# Minibinder design against a Phytophthora GST N-terminal domain-containing protein

Target sequence: MADTTSQQPKLYIYDFCPFSCRARVALGLKKVKYNVIFMAFNDVATPTSLVGTKAAPIFVPVGESPFTESWDVVSYVDKHYGDSPHH

Starting minibinder: SQIEELLKAIFIGELQQSPNPEENRKKQIKAAKQMISFLAKRKGISEEEVRERQLKYADEIFGNEEKIKEYAKKKGISEVKAAAIMYDEAYLNN

A model of the two together, with the target as the first chain:
């Protein structure tokens, strides 16, 4: 069930995950408050339940479905936080 | 600690962003130490030199927005993507 931080985006990462650094840099630069959830290195069930395969990082925006791929997370963060695109 | 300062420099504010901030701080420090050890082994340099390079690069990215803006303009990409690429080029994919 959701905890007291369910109103923040979540970033699921393994304890040692070089690719998660891309997403973490992006979130930090945009000053996003988010919840880091560490997965044990042998945890396959959690990522599979979220995105259908063993993957990290997995980003879960508030009110949105989880998705993976570090560069896709970077693009999402760039588009949806801080300065918004105008048109 | 030096590791905690490095984490702040690279991942602005991340240490304070969870429901269990103390537990997450410990995990992030452990992960940073593992990353430093991995990079030191991969690059054939000391862990101290890895930490020094990471702190220097983090200062350039987060303490000098003009370098990020210049890179983004030159490459035709956003500043956020530029910062992530600059991190990769300096630390992970050299």
């Amino acid at each position: 069930m959701a905890d007291t931080t369910s109103q923040q985006p979540k970033l699921y990462i393994y304890d040692f995950c070089p690719f998660s650094c891309r997403a973490r840099v992006a979130l930090g630069l945009k000053k996003v408050k988010y919840n880091v959830i560490f997965m044990a290195f042998n945890d396959v069930a959690t990522p599979t339940s979220l995105v259908g395969t063993k993957a990290a990082p997995i980003f879960v925006p508030v009110g949105e479905s989880p998705f993976t791929e570090s560069w896709d997370v970077v693009s999402y963060v760039d588009k949806h936080y801080g300065d918004s695109p105008h048109h | 600690s030096q590791i905690e300062e490095l984490l702040k420099a690279i991942f602005i504010g991340e240490l304070q962003q969870s429901p269990n901030p103390e537990e997450n701080r410990k995990k992030q420090i452990k992960a940073a130490k593992q990353m430093i050890s991995f990079l030191a082994k991969r690059k054939g340099i000391s862990e101290e030199e890895v930490r020094e390079r990471q702190l220097k690069y983090a200062d350039e990215i987060f303490g000098n927005e003009e370098k990020i803006k210049e890179y983004a303009k030159k490459k035709g990409i956003s500043e956020v993507k530029a910062a992530a690429i600059m991190y990769d080029e300096a630390y992970l994919n050299n």

All structures and outcomes below are computed predictions, plausible but untested by experiment.

## 1. K27F

K27F was disfavored by the calculation relative to the starting design, which served as the reference. The binder's Lys27, in helix 2, had rested against target Phe38. An aromatic partner might seem suitable there, but the variant gave no reliable pose to show how the ring behaved.

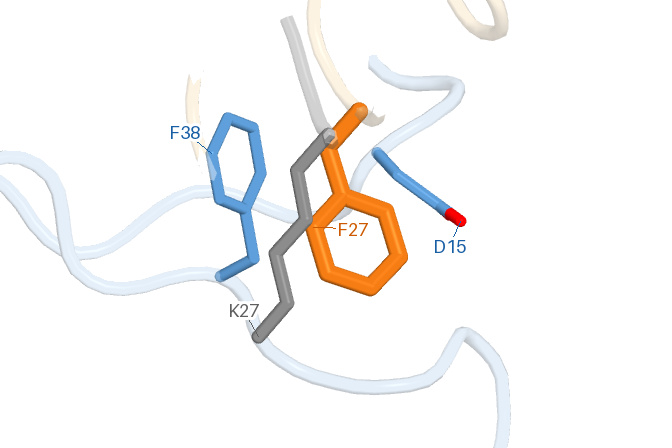
K27F near target Asp15 and Phe38, with the old side chain in gray, the new one in orange and target residues in blue. In every panel, a dashed line is a polar contact in that particular model; only those that persist from model to model count as bonds in the text.

## 2. V80D

The calculation disfavored V80D. In binder helix 5, Val80 had nestled among target Ala26, Leu29, Lys30 and Asp78. The variant's placement was uncertain, but a carboxylate probably suited neither the nonpolar neighbors nor the negative charge of Asp78.

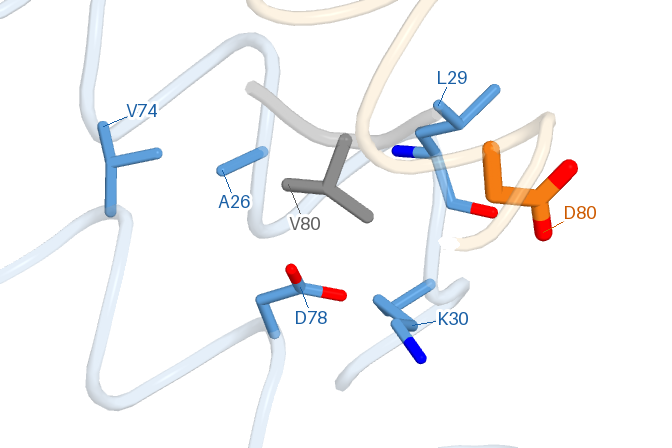
V80D laid onto the reference pose, with target Ala26, Leu29, Lys30 and Asp78.

## 3. P19D and F38V

Together, P19D and F38V were disfavored. The binder's loop residue Pro19 had touched target Thr5, and its helix 2 residue Phe38 had met target Phe16. Either a looser loop or the lost aromatic contact could have been responsible, and no dependable pose emerged.

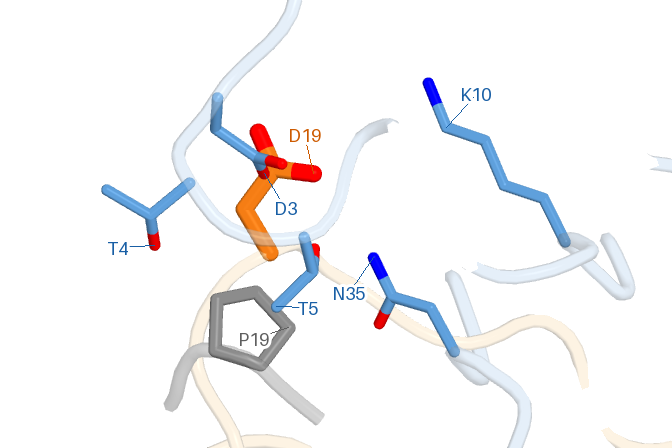
P19D laid onto the reference pose, near target Thr5, Lys10 and Asn35.

## 4. Q17S and L92I

The calculation was essentially indifferent to Q17S with L92I, and the reference was kept. Binder Gln17, in a loop, had lain against target Lys33 and Tyr34, while Leu92 in helix 5 had covered target Pro18. Isoleucine preserved nonpolar character and serine shortened a polar side chain, but their contacts could not be established.

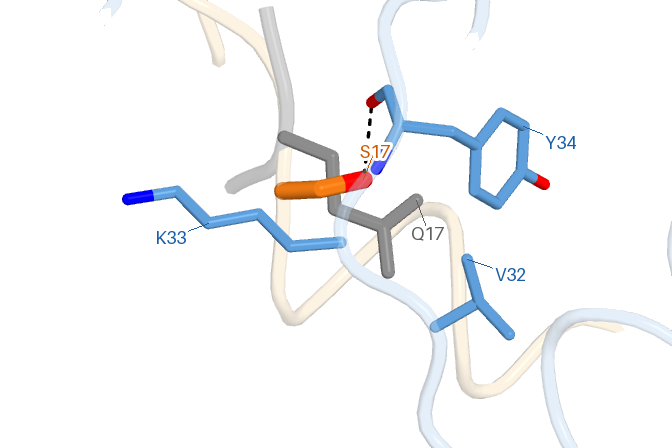
Q17S beside target Val32, Lys33 and Tyr34.

## 5. Y87L

Y87L was disfavored by the calculation. The ring of Tyr87, in binder helix 5, had covered Cys21 and Val25 on a target helix. Leucine may have been too small to span that patch, though the model could not place the variant with confidence.

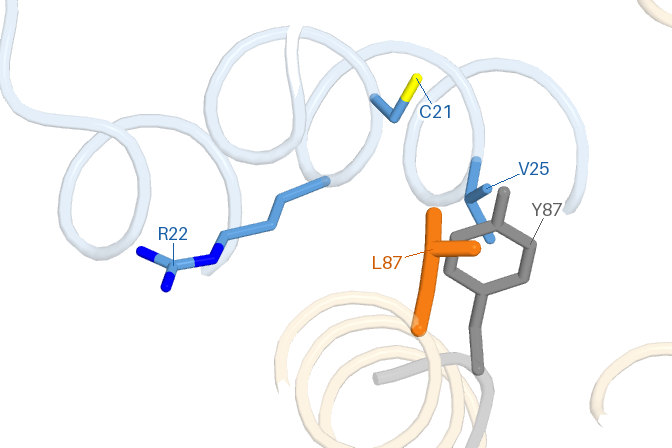
Y87L with target Cys21, Arg22 and Val25.

## 6. P19G

P19G was disfavored too, and its pose was unresolved. Glycine removed the binder loop's proline ring, which had touched target Thr5. Both replacements tried here gave up proline's backbone restraint, so loop stiffness may have mattered.

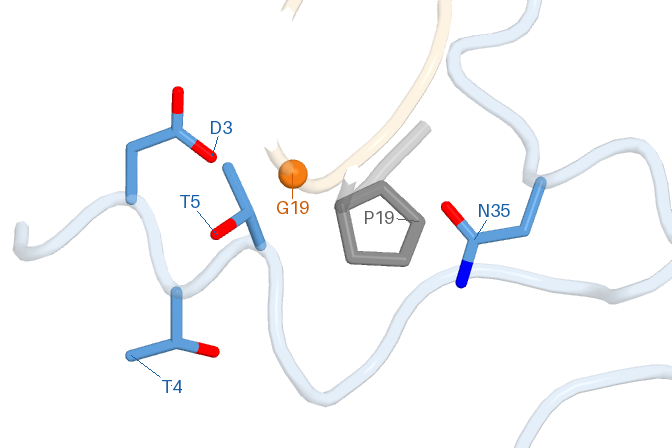
P19G near target Asp3, Thr4, Thr5 and Asn35.

## 7. K27E and A31L

The calculation disfavored the pairing of K27E and A31L in binder helix 2. Lys27 had leaned on target Phe38, and Ala31 had only grazed target Asp15 and Phe16. The charge reversal or the added bulk could have been at fault; no trustworthy pose was available to distinguish them.

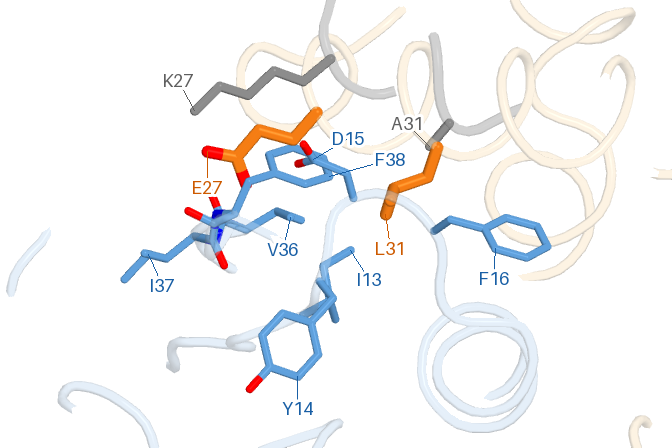
A31L and K27E laid onto the reference pose, with target Asp15, Phe16 and Phe38.

## 8. E14M

E14M was disfavored. The binder's loop residue Glu14 had lain against target Arg24, Tyr34 and Val36, forming a salt bridge with the arginine and a hydrogen bond with the tyrosine. Methionine could replace neither polar interaction, a likely cost, although its own position remained unclear.

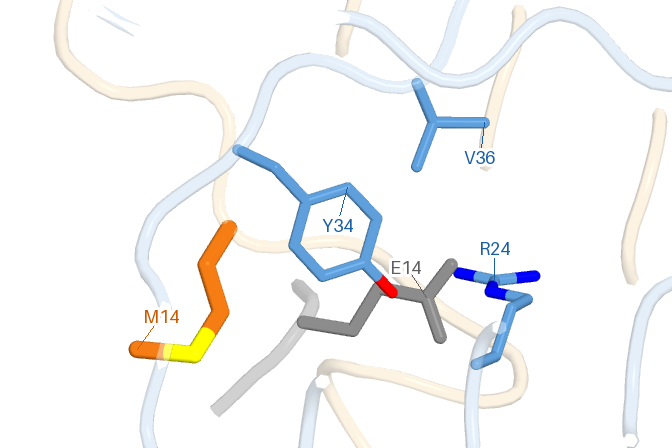
E14M with target Arg24, Tyr34 and Val36.

## 9. D88N

The calculation disfavored D88N. Asp88, in binder helix 5, had formed a salt bridge with target Arg22. The variant had no well-defined pose, but since asparagine is neutral and nearly the same shape, the charge was probably what mattered.

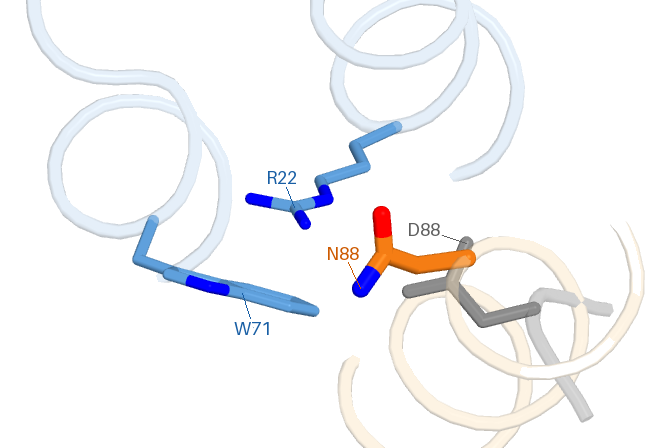
D88N with target Arg22 and Trp71.

## 10. A83R

A83R was disfavored by the calculation. Ala83, in binder helix 5, had just brushed target Val25 and Leu29. A long, charged side chain plausibly crowded this nonpolar surface, though no reliable pose confirmed it.

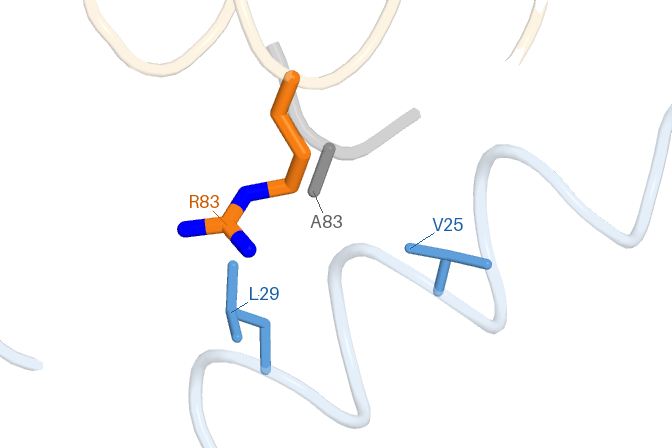
A83R laid onto the reference pose, with target Val25 and Leu29.

## 11. Q34Y and M35I

The combination of Q34Y and M35I was disfavored. In binder helix 2, Gln34 had touched target Phe16, and Met35 had reached across target Phe16, Pro18 and Cys21. Tyrosine added bulk, while isoleucine lacked methionine's reach and flexibility. With the pose uncertain, neither could be singled out.

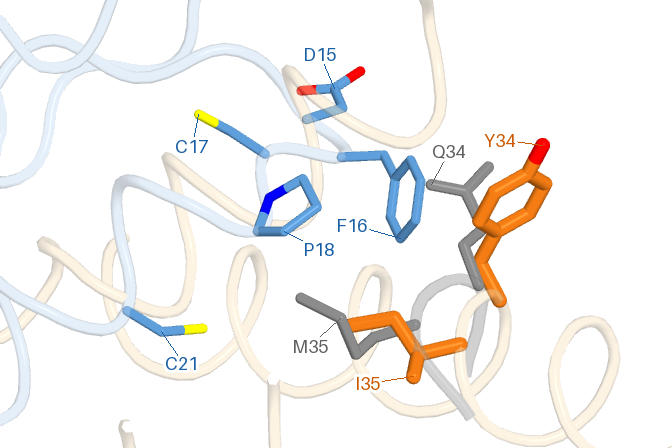
M35I and Q34Y laid onto the reference pose, with target Phe16, Pro18 and Cys21.

## 12. Q34H and A84V

Q34H with A84V was favored by the calculation, and this variant became the reference. In binder helix 5, Ala84 had touched target Arg22 and Trp71. Val84 kept those contacts and also reached target Val25, Ala26 and Val74, apparently filling a largely nonpolar pocket.

In helix 2, His34 formed a hydrogen bond with target Asp15, whereas Gln34 had lain on target Phe16. Binder Ala31 settled against Asp15, and binder Phe38 left Phe16. Neither mutation was tested alone, so the gain belonged to the pair.

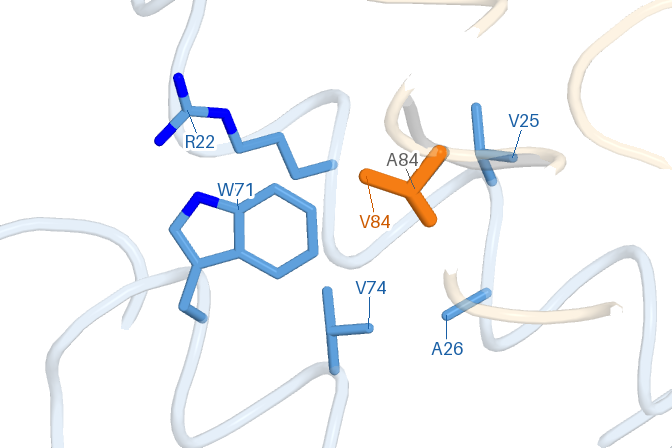
A84V among target Arg22, Val25, Ala26, Trp71 and Val74.

## 13. A31G

The calculation favored A31G, which was carried into the reference. Ala31, in binder helix 2, had pressed against target Asp15 and Phe38, whereas glycine only skimmed target Asp15 and Phe41.

The pose shifted. Binder Asn24 gained a hydrogen bond to the backbone of target Phe38, and binder Gln28 lay against target Asp15 and hydrogen-bonded to it. Binder His34 lost its bond to Asp15, while binder Phe11 and Gln17 left target Cys21 and Lys33, respectively. Removing the methyl group may have let the helix seat better, consistent with the disfavored variant that had leucine here.

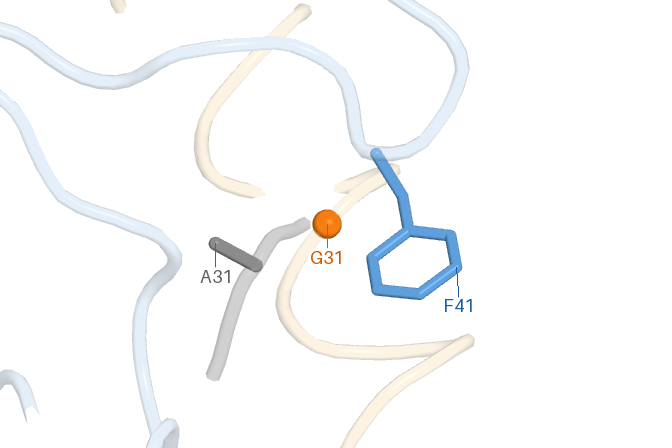
A31G near target Phe41, with the old binder laid onto the new pose.

## 14. Q54R

Q54R was favored and became the next reference. Gln54, in binder helix 3, had rested on target Phe16. Arginine kept that contact and added a salt bridge to target Asp15, which probably outweighed its proximity to the positively charged target Arg24.

Elsewhere, binder Leu6 met target Leu29, and binder Ile10 lay against target Arg24 and accepted a backbone hydrogen bond from it. Binder Glu14 lost its interactions with target Tyr34 and its salt bridge to Arg24, so these appeared dispensable in the new arrangement.

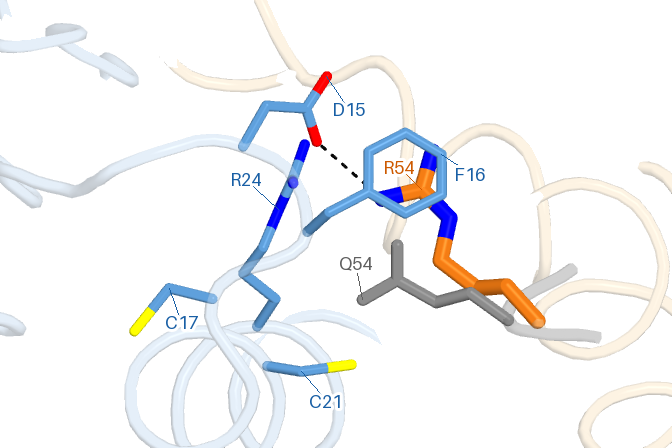
Q54R with target Asp15, Phe16 and Arg24.

## 15. F62Y

The calculation strongly disfavored F62Y. Phe62, in binder helix 3, had sat against target Val25, but tyrosine made no stable contact with the target. The pose shifted: binder Leu6 left target Leu29 and binder Ile10 lost its hold on target Arg24, while binder Pro19 touched target Thr5. The added hydroxyl was probably hard to accommodate in such nonpolar surroundings.

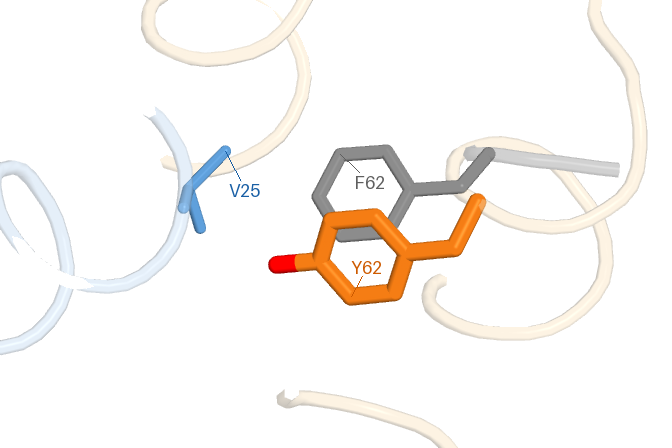
F62Y with target Val25.

## 16. K27F

In this reference, K27F was strongly disfavored. The binder's Lys27 had extended along target Phe38, Met39 and Ala40, whereas phenylalanine reached only Phe38. The pose moved, breaking the hydrogen bonds from target Arg24 to the backbone of binder Ile10 and Phe11, and from binder Asn24 to the backbone of target Phe38. As the mutation was disfavored in both backgrounds, the site seemed to prefer lysine's slender, flexible chain to a rigid ring.

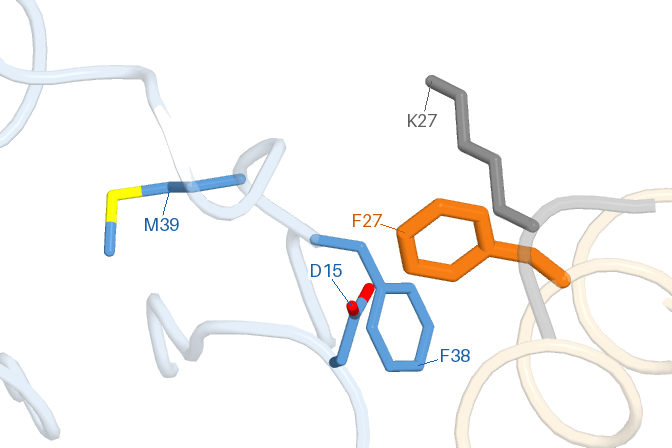
K27F with target Asp15, Phe38 and Met39, the old binder laid onto the new pose.

## The resulting design

Variant 14 was the best overall, carrying A31G, Q34H, Q54R and A84V. The calculation strongly favored it over the starting design and predicted its interface with confidence.

Final sequence: SQIEELLKAIFIGELQQSPNPEENRKKQIKGAKHMISFLAKRKGISEEEVRERRLKYADEIFGNEEKIKEYAKKKGISEVKAAVIMYDEAYLNN

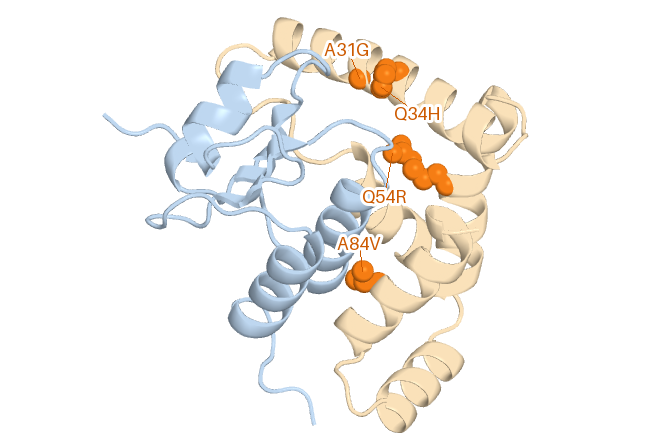
The final complex, with the target in pale blue, the binder in pale orange and side chains that differ from the start as orange spheres.

## What the predictions favor

The predictions favored nonpolar cover for the target surface formed by Cys21, Val25, Ala26, Leu29, Trp71 and Val74. The binder supplied valines at 80 and 84, the latter introduced together with His34, and aromatic rings in Phe62 and Tyr87. Binder Met35 and Ile36 covered target Phe16, and Leu39 and Leu92 covered target Pro18.

The target's charged residues called for matched partners. Binder Asp88 paired with target Arg22, binder Arg54 and Gln28 engaged target Asp15, and the backbone of binder Ile10 and Phe11 accepted hydrogen bonds from target Arg24. Near target Phe38, the favored arrangement had glycine at binder position 31, a flexible lysine at 27 and Asn24 bonded to the target backbone.

Within the binder, the predictions argued against charge at 80 or 83, a hydroxyl on the ring at 62, leucine at 87, a neutral amide at 88 and phenylalanine at 27. Replacing Pro19 or Glu14 was also disfavored, though both were tested only in the starting design and neither was a main contact in the final interface.